The target was the phage regulatory protein CII from Burkholderiaceae.

Target sequence: MNILDTVHAVAHEYPGGCESLAPRLGMSAQVLRNKVNPNTDTHHVTLMNVVDMTVKTDDDRVLEAWARERGYALIKLPTPENCADGEVIELMAKTWETNGEIGKEVNRTFEDGRVERHEVIRIRDCAWTHIKVLLGLVGRIEGMAEGK

Starting binder sequence: MSRKELLSKLSEALLNTAQAEINLLRALAEAADSDDDDDEDIERVRRAARELTQAFREFSALAREFARQ

This is the structural model for those sequences.
Amino acid sequence: MNILDTVHAVAHEYPGGCESLAPRLGMSAQVLRNKVNPNTDTHHVTLMNVVDMTVKTDDDRVLEAWARERGYALIKLPTPENCADGEVIELMAKTWETNGEIGKEVNRTFEDGRVERHEVIRIRDCAWTHIKVLLGLVGRIEGMAEGK
Amino acid sequence: MSRKELLSKLSEALLNTAQAEINLLRALAEAADSDDDDDEDIERVRRAARELTQAFREFSALAREFARQ
């Protein structure tokens, strides 16, 4: 789904549709409907309309569509928040577990001295899981350092 | 080392580990897109995997120090 179709979907799939969303964006429902209609040439969403919409709906699909068109993957960083040392230690144990899974897949890939696409996909999936755990832990540690 | 310094070093080590993983993924994608018998592609993947192992080892040492405090 392209960026503009995604903007249309977010606005209409928001609970209550444009009628509910438009006042939160400071416009009439009719103006919002016209702005998000991909077939309309008289109205357009602005970048700041989309930013505001993303915040108000808590729906990242437009950001995801844009990143996909640019060849990027998105990872949502957790909000830094203070936590107990025991929670951090549990997350550290998770990093060791998921790093072990990468090690297993890398070793399996090199057993025959060849790198095949299905092996790359398996390592990629393990690596994304591990990266999510690593970044989640960064958020917790930074929250602890801030004293929040 | 102080707790604040340790937390800062942990965050840095985690980010370095994540970067090393991204580098490994790029090396793997390049090796998969070329003919699979290229020794240079294989060596780039091995080097990236060693760098990941080293980064994660550094993180792990800091993590063990954190657990002792």

All structures and binding outcomes here were computed predictions, not measurements.

The first mutant combined Arg46Tyr and Phe56Tyr in the binder's second helix. Arg46 had rested against target Phe110, and Phe56 against target Thr95, Trp96, Asn99 and His130. When it came to this pair, predicted binding got worse. Tyr46 still met Phe110 and Tyr56 added hydrogen bonds to Thr95 and the Trp96 backbone, yet the starting design remained the current lead.

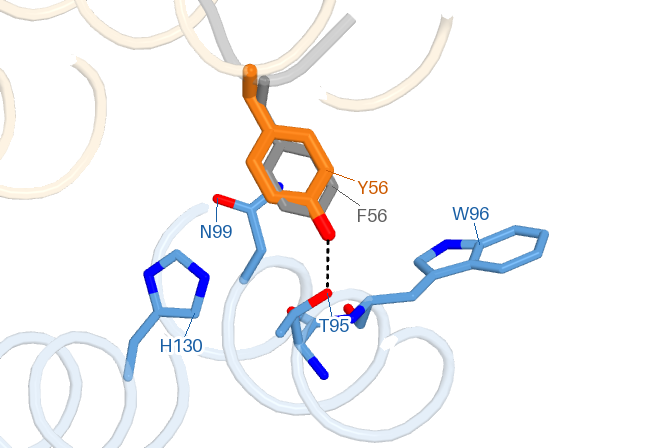
Phe56Tyr is shown with the old side chain gray, the new one orange, and target Thr95, Trp96, Asn99 and His130 blue. Here and below, any dashes link polar atoms that lie close in one sampled model; the text follows the consensus of the predictions, so the two can differ.

Phe56Thr replaced the same ring, seated beside target Trp96, with a small polar side chain. This form of the binder was predicted to grip the target less tightly. It could not be placed reliably, perhaps because threonine was too short to cover that surface.

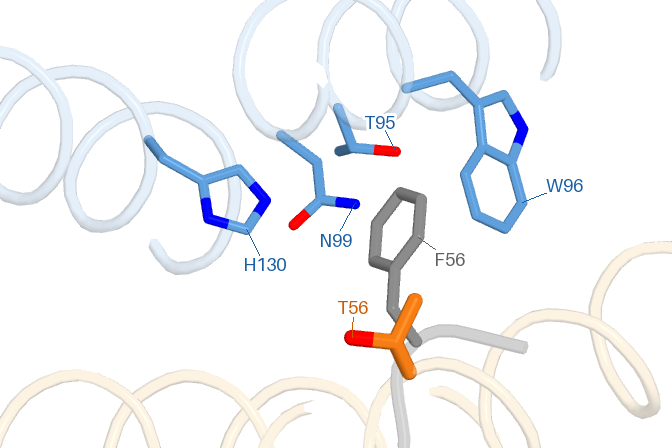
Phe56Thr is shown with target Thr95, Trp96, Asn99 and His130.

Val45Ile enlarged a second-helix contact with target Phe110, while Phe56His put a polar ring in the site between target Trp96 and His130. With both substitutions, the binder's modelled hold loosened. Ile45 kept its contact, and His56 hydrogen-bonded to His130 and the target's Thr95 backbone. Burying a polar ring may have been costly, though neither substitution was tested alone.

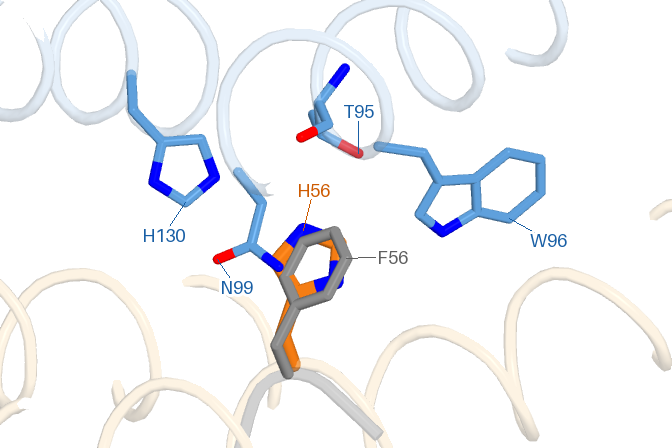
Phe56His is shown with target Thr95, Trp96, Asn99 and His130.

Glu21Phe altered a first-helix residue that had hydrogen-bonded to target His130 and lain against it and Ile131. Per the model, this substitution probably lowered affinity sharply. No dependable bound structure emerged; the rigid ring could not supply the hydrogen bond and may also have crowded the site.

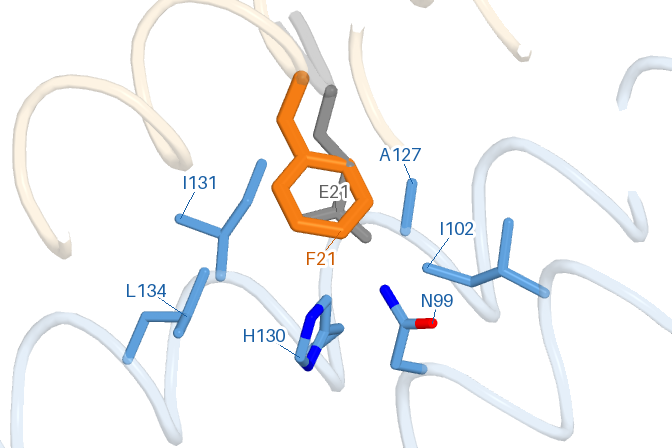
Glu21Phe is shown among target residues including Ala127, His130 and Ile131.

Leu10Arg and Phe66Lys introduced a positive charge into each helix. Leu10 had touched target Met92 and Ile141, and Phe66 had touched target Asp85, Val88, Ile89, Met92 and Met144. For this mutant, predicted binding got much worse, and its placement was uncertain. Stripping water from charged groups is expensive, and this largely nonpolar patch probably offered little in return.

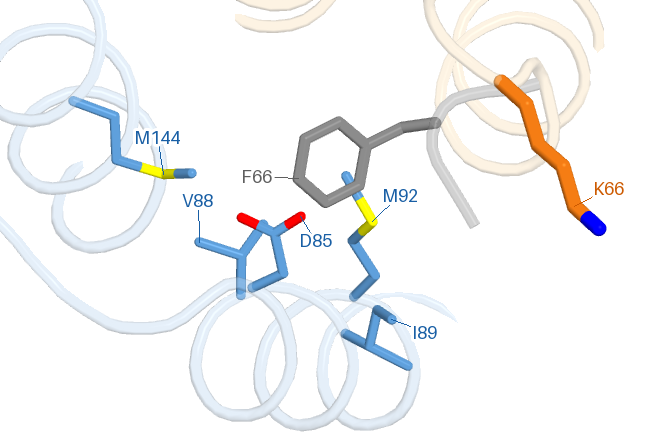
Phe66Lys, laid onto the earlier design's pose, is shown with target Asp85, Val88, Ile89, Met92 and Met144.

Phe56Leu swapped the ring lying against target Trp96 and His130 for a branched hydrocarbon. The leucine form was predicted to grip far less tightly, and no trustworthy arrangement was found. Hydrophobicity alone seemed insufficient here, although nothing explained why leucine fared worse than threonine.

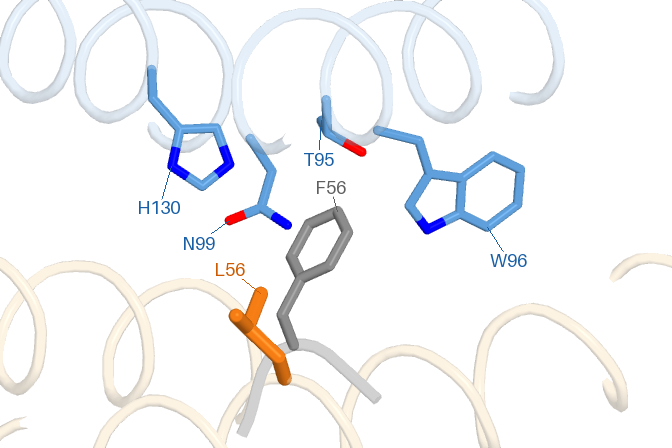
Phe56Leu is shown with target Thr95, Trp96, Asn99 and His130.

Phe56Tyr, now by itself, added a hydroxyl to the ring that contacted target Thr95, Trp96, Asn99 and His130. With this substitution, the computed hold on the target loosened. Tyrosine kept those neighbours and hydrogen-bonded to the Thr95 side chain and the backbone of Thr95 and Trp96. The bonds may not have repaid the cost of burying the hydroxyl. Together, the variants at this position suggested a preference for a flat, nonpolar ring.

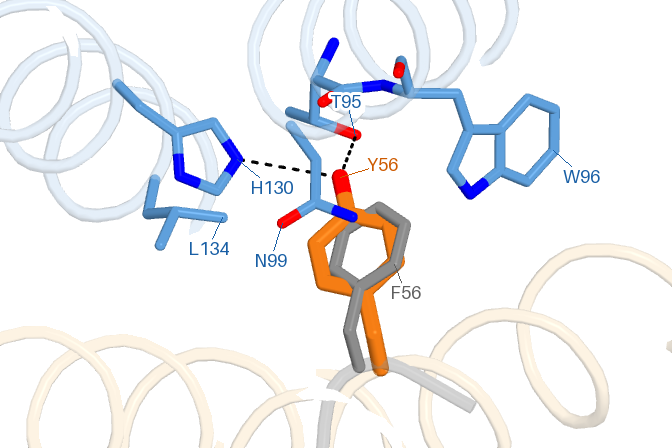
Phe56Tyr is shown with target Thr95, Trp96, Asn99, His130 and Leu134.

Phe59Tyr made the same chemical change one helical turn along, where Phe59 had leaned on target Leu137. Per the model, it probably boosted affinity greatly. Tyr59 retained Leu137 and also reached target Thr95, packing against it and forming a hydrogen bond. The hydroxyl apparently found a partner without compromising the ring's fit. This mutant became the current lead, and Phe59Tyr was carried forward.

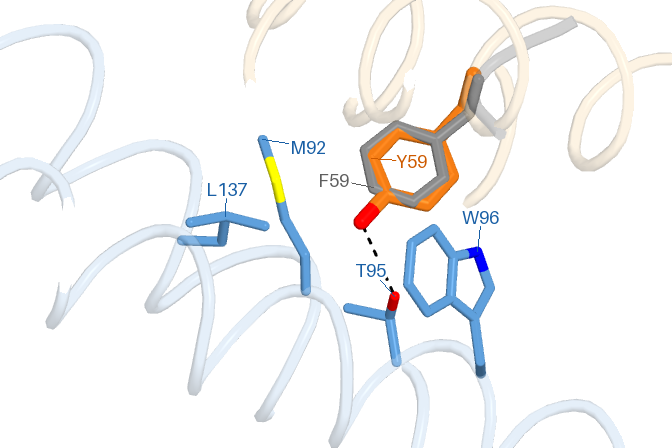
Phe59Tyr is shown with target Met92, Thr95, Trp96 and Leu137.

Glu21Thr and Phe66Val shortened two side chains. In the current lead, Glu21 met target Ala127, His130 and Ile131, while Phe66 covered the patch around target Val88 and Met92. When it came to this pair, predicted binding got worse. Thr21 lost His130, Val66 reached only Met92, and binder Arg3 lost its salt bridge to target Asp85. Such losses probably outweighed the contacts gained elsewhere with target Ile102 and Phe110.

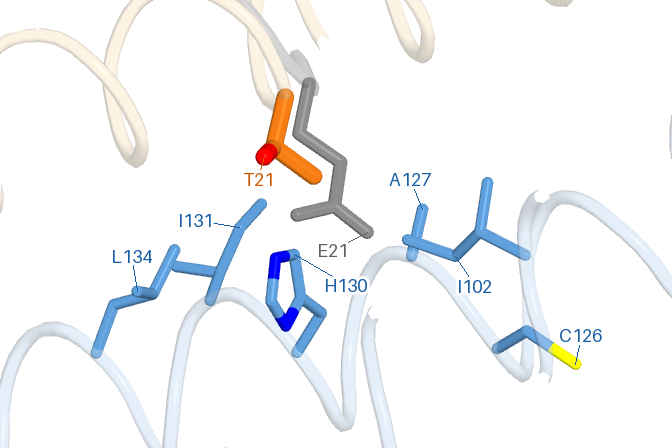
Glu21Thr is shown among target residues including Ala127, His130 and Ile131.

Ser11Arg lengthened a first-helix residue that had hydrogen-bonded to target Glu142. The arginine form was expected to grip about as tightly as the current lead. Arg11 made a salt bridge with Glu142, and binder Asp33 made one with target Arg117, but binder Leu10 lost target Ile141. Gains and losses may have cancelled, and the substitution was not kept.

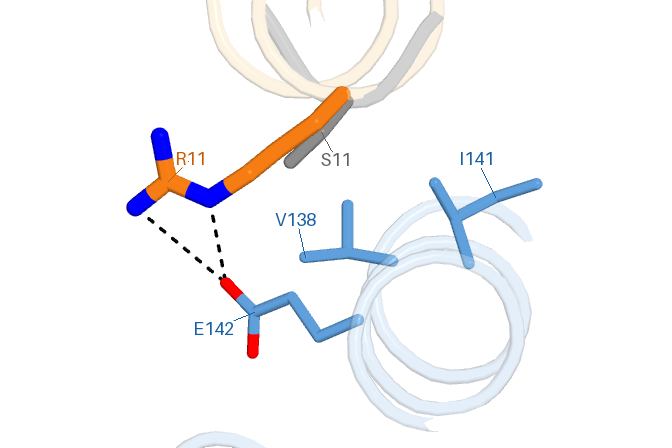
Ser11Arg is shown with target Val138, Ile141 and Glu142.

Ala29Gln extended a first-helix residue that had only grazed target Val120. With it, the modelled hold was essentially unchanged. Gln29 hydrogen-bonded to target Arg124, but water competes well for such partners, which may have left little net gain. The current lead stood.

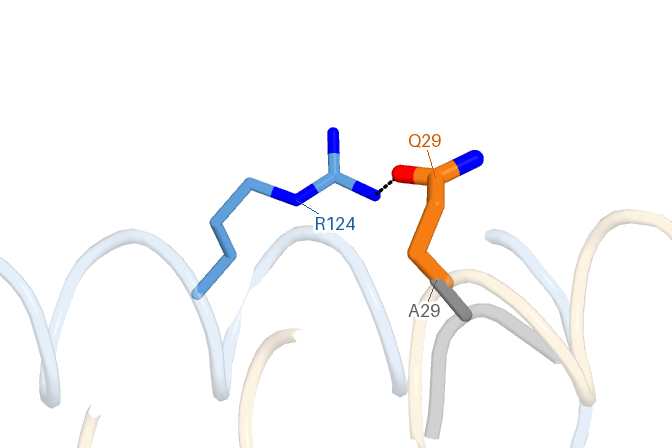
Ala29Gln is shown with target Arg124.

Glu21His and Ile22Trp changed neighbours in the first helix. Glu21 had hydrogen-bonded to target His130, while Ile22 had just brushed target Ile131. Per the model, the pair probably lowered affinity a great deal. His21 lay against target Ile102, Ala127, His130 and Ile131 without that bond, and Trp22 reached target Ala73. Every mutant lacking Glu21 had fared worse, suggesting that its bond mattered, though the bulky tryptophan could also have contributed.

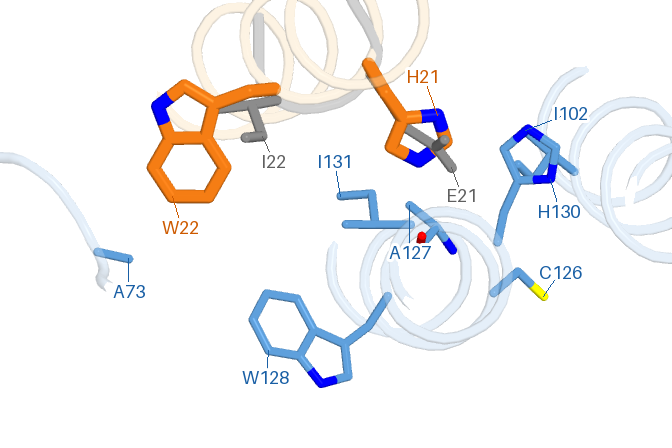
Glu21His and Ile22Trp are shown among target residues including Ala73, Ile102, His130 and Ile131.

Arg3Asp reversed the charge of the binder residue paired with target Asp85, and Ala31Arg enlarged a small contact with target Val115 at the other end of the first helix. For this combination, predicted binding got much worse, with no reliable bound structure. Aspartate might have repelled Asp85, and arginine might have crowded Val115; their effects could not be separated.

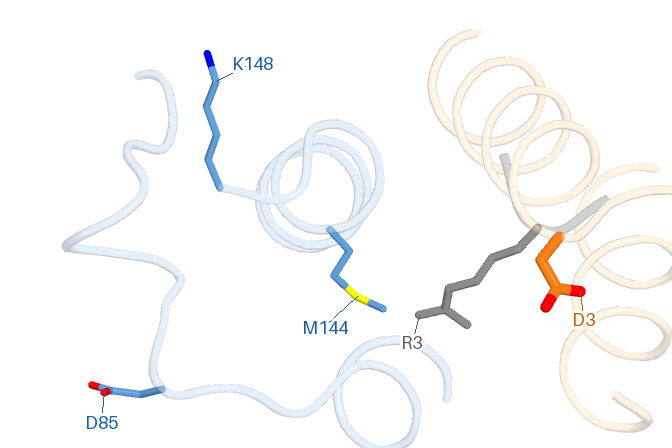
Arg3Asp is shown with target Asp85, Met144 and Lys148.

Ala18Val and Ile42Phe added nonpolar bulk to each helix. Ala18 had scarcely reached target Leu134 and Leu135, and Ile42 had only skimmed target Phe110 and Val115. This form of the binder was predicted to grip more tightly. Val18 settled against both leucines, while Phe42 met Phe110 and the target's loop residues Gly113 and Val115. Both plausibly filled loose spaces, though neither could be credited alone. The pair joined Phe59Tyr in the current lead.

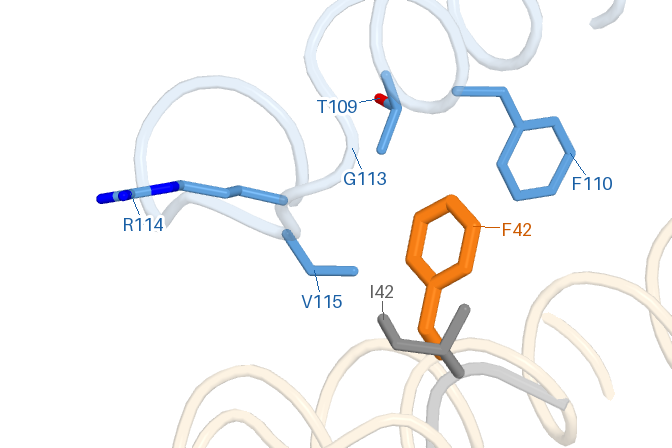
Ile42Phe is shown among target residues including Phe110, Gly113 and Val115.

Leu7Ala and Leu25Phe shrank one first-helix leucine and enlarged another. Leu7 had contacted target Ile141, Met144 and Ala145, and Leu25 had contacted target Ile123, Arg124 and Ala127. With these substitutions, the computed hold loosened greatly. The binder's position was left uncertain; a cavity at position 7, crowding at position 25, or both could have been responsible.

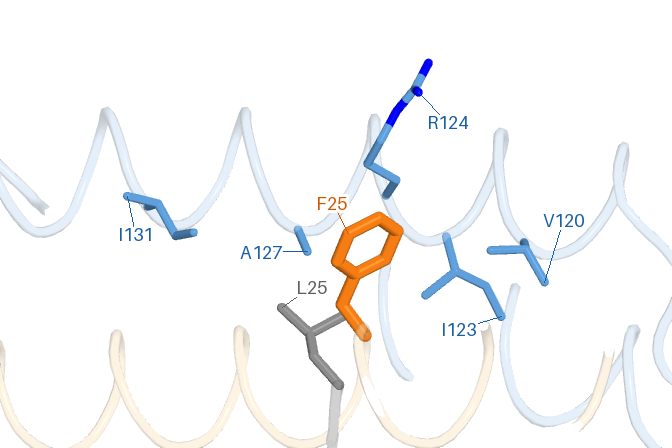
Leu25Phe is shown among target residues including Ile123, Arg124 and Ala127.

Arg46Gln removed the charge from a binder side chain resting on target Phe110. Per the model, it probably did not alter affinity appreciably. Gln46 kept the contact, suggesting that the charge mattered little there. The substitution was not carried forward.

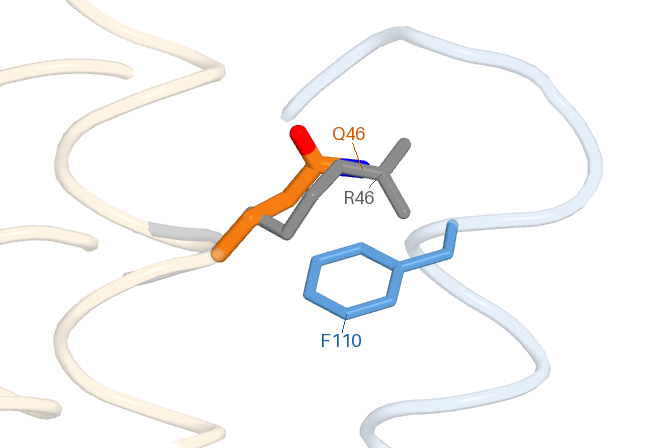
Arg46Gln is shown with target Phe110.

Leu7Phe and Ala49Leu enlarged two existing contacts: Leu7 sat against target Ile141, Met144 and Ala145, and Ala49, in the second helix, against target Phe110. When it came to this mutant, predicted binding got worse. Phe7 kept the same partners and Leu49 shifted to target Val106, but binder Ser11, Ala31 and Arg46 lost their contacts with target Glu142, Val115 and Phe110, respectively. Extra bulk at occupied sites may have nudged the helices out of place.

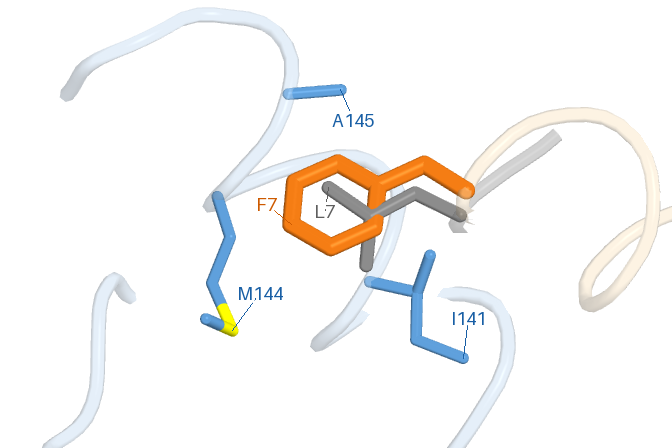
Leu7Phe is shown with target Ile141, Met144 and Ala145.

The best design overall carried Ala18Val, Ile42Phe and Phe59Tyr. It was predicted to bind far better than the starting design, through a confidently modelled interface.

Final binder sequence: MSRKELLSKLSEALLNTVQAEINLLRALAEAADSDDDDDEDFERVRRAARELTQAFREYSALAREFARQ

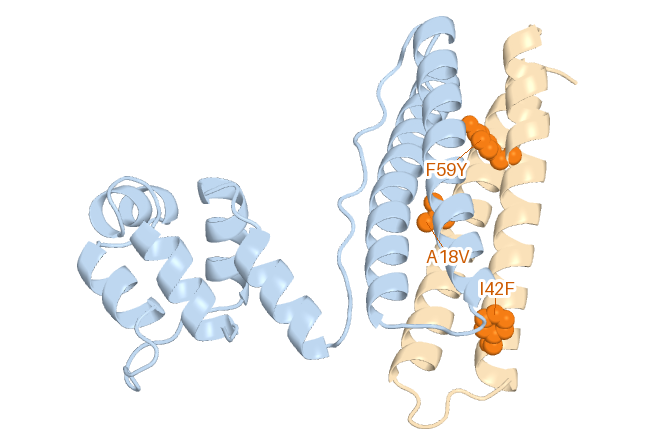
The final complex is shown with the target pale blue, the binder pale orange, and the side chains from Ala18Val, Ile42Phe and Phe59Tyr as orange spheres.

The predictions favored a closely fitted, largely nonpolar face on two helices. On the binder's first helix, Leu7, Leu10, Leu14, Val18, Leu25 and Leu28 followed the target from Val120 to Ala145. Beside them, binder Glu21 hydrogen-bonded to target His130, and binder Arg3 paired with target Asp85. The second helix did best with aromatic residues: Phe42 by target Phe110 and its adjoining loop, Phe56 by target Trp96, Tyr59 linking target Leu137 and Thr95, and Phe66 over the patch around target Met92.

Binder positions 11, 29 and 46 accepted the polar substitutions tried without predicted benefit, so a new hydrogen bond or salt bridge was no guarantee of improvement. The predictions disfavored replacing Phe56 or Glu21. On the evidence of paired substitutions only, they also disfavored putting charges into nonpolar contacts, reversing Arg3, shrinking Leu7 or Phe66, and enlarging residues that already fitted. Added nonpolar bulk was favored where the original side chains had fallen just short of the target.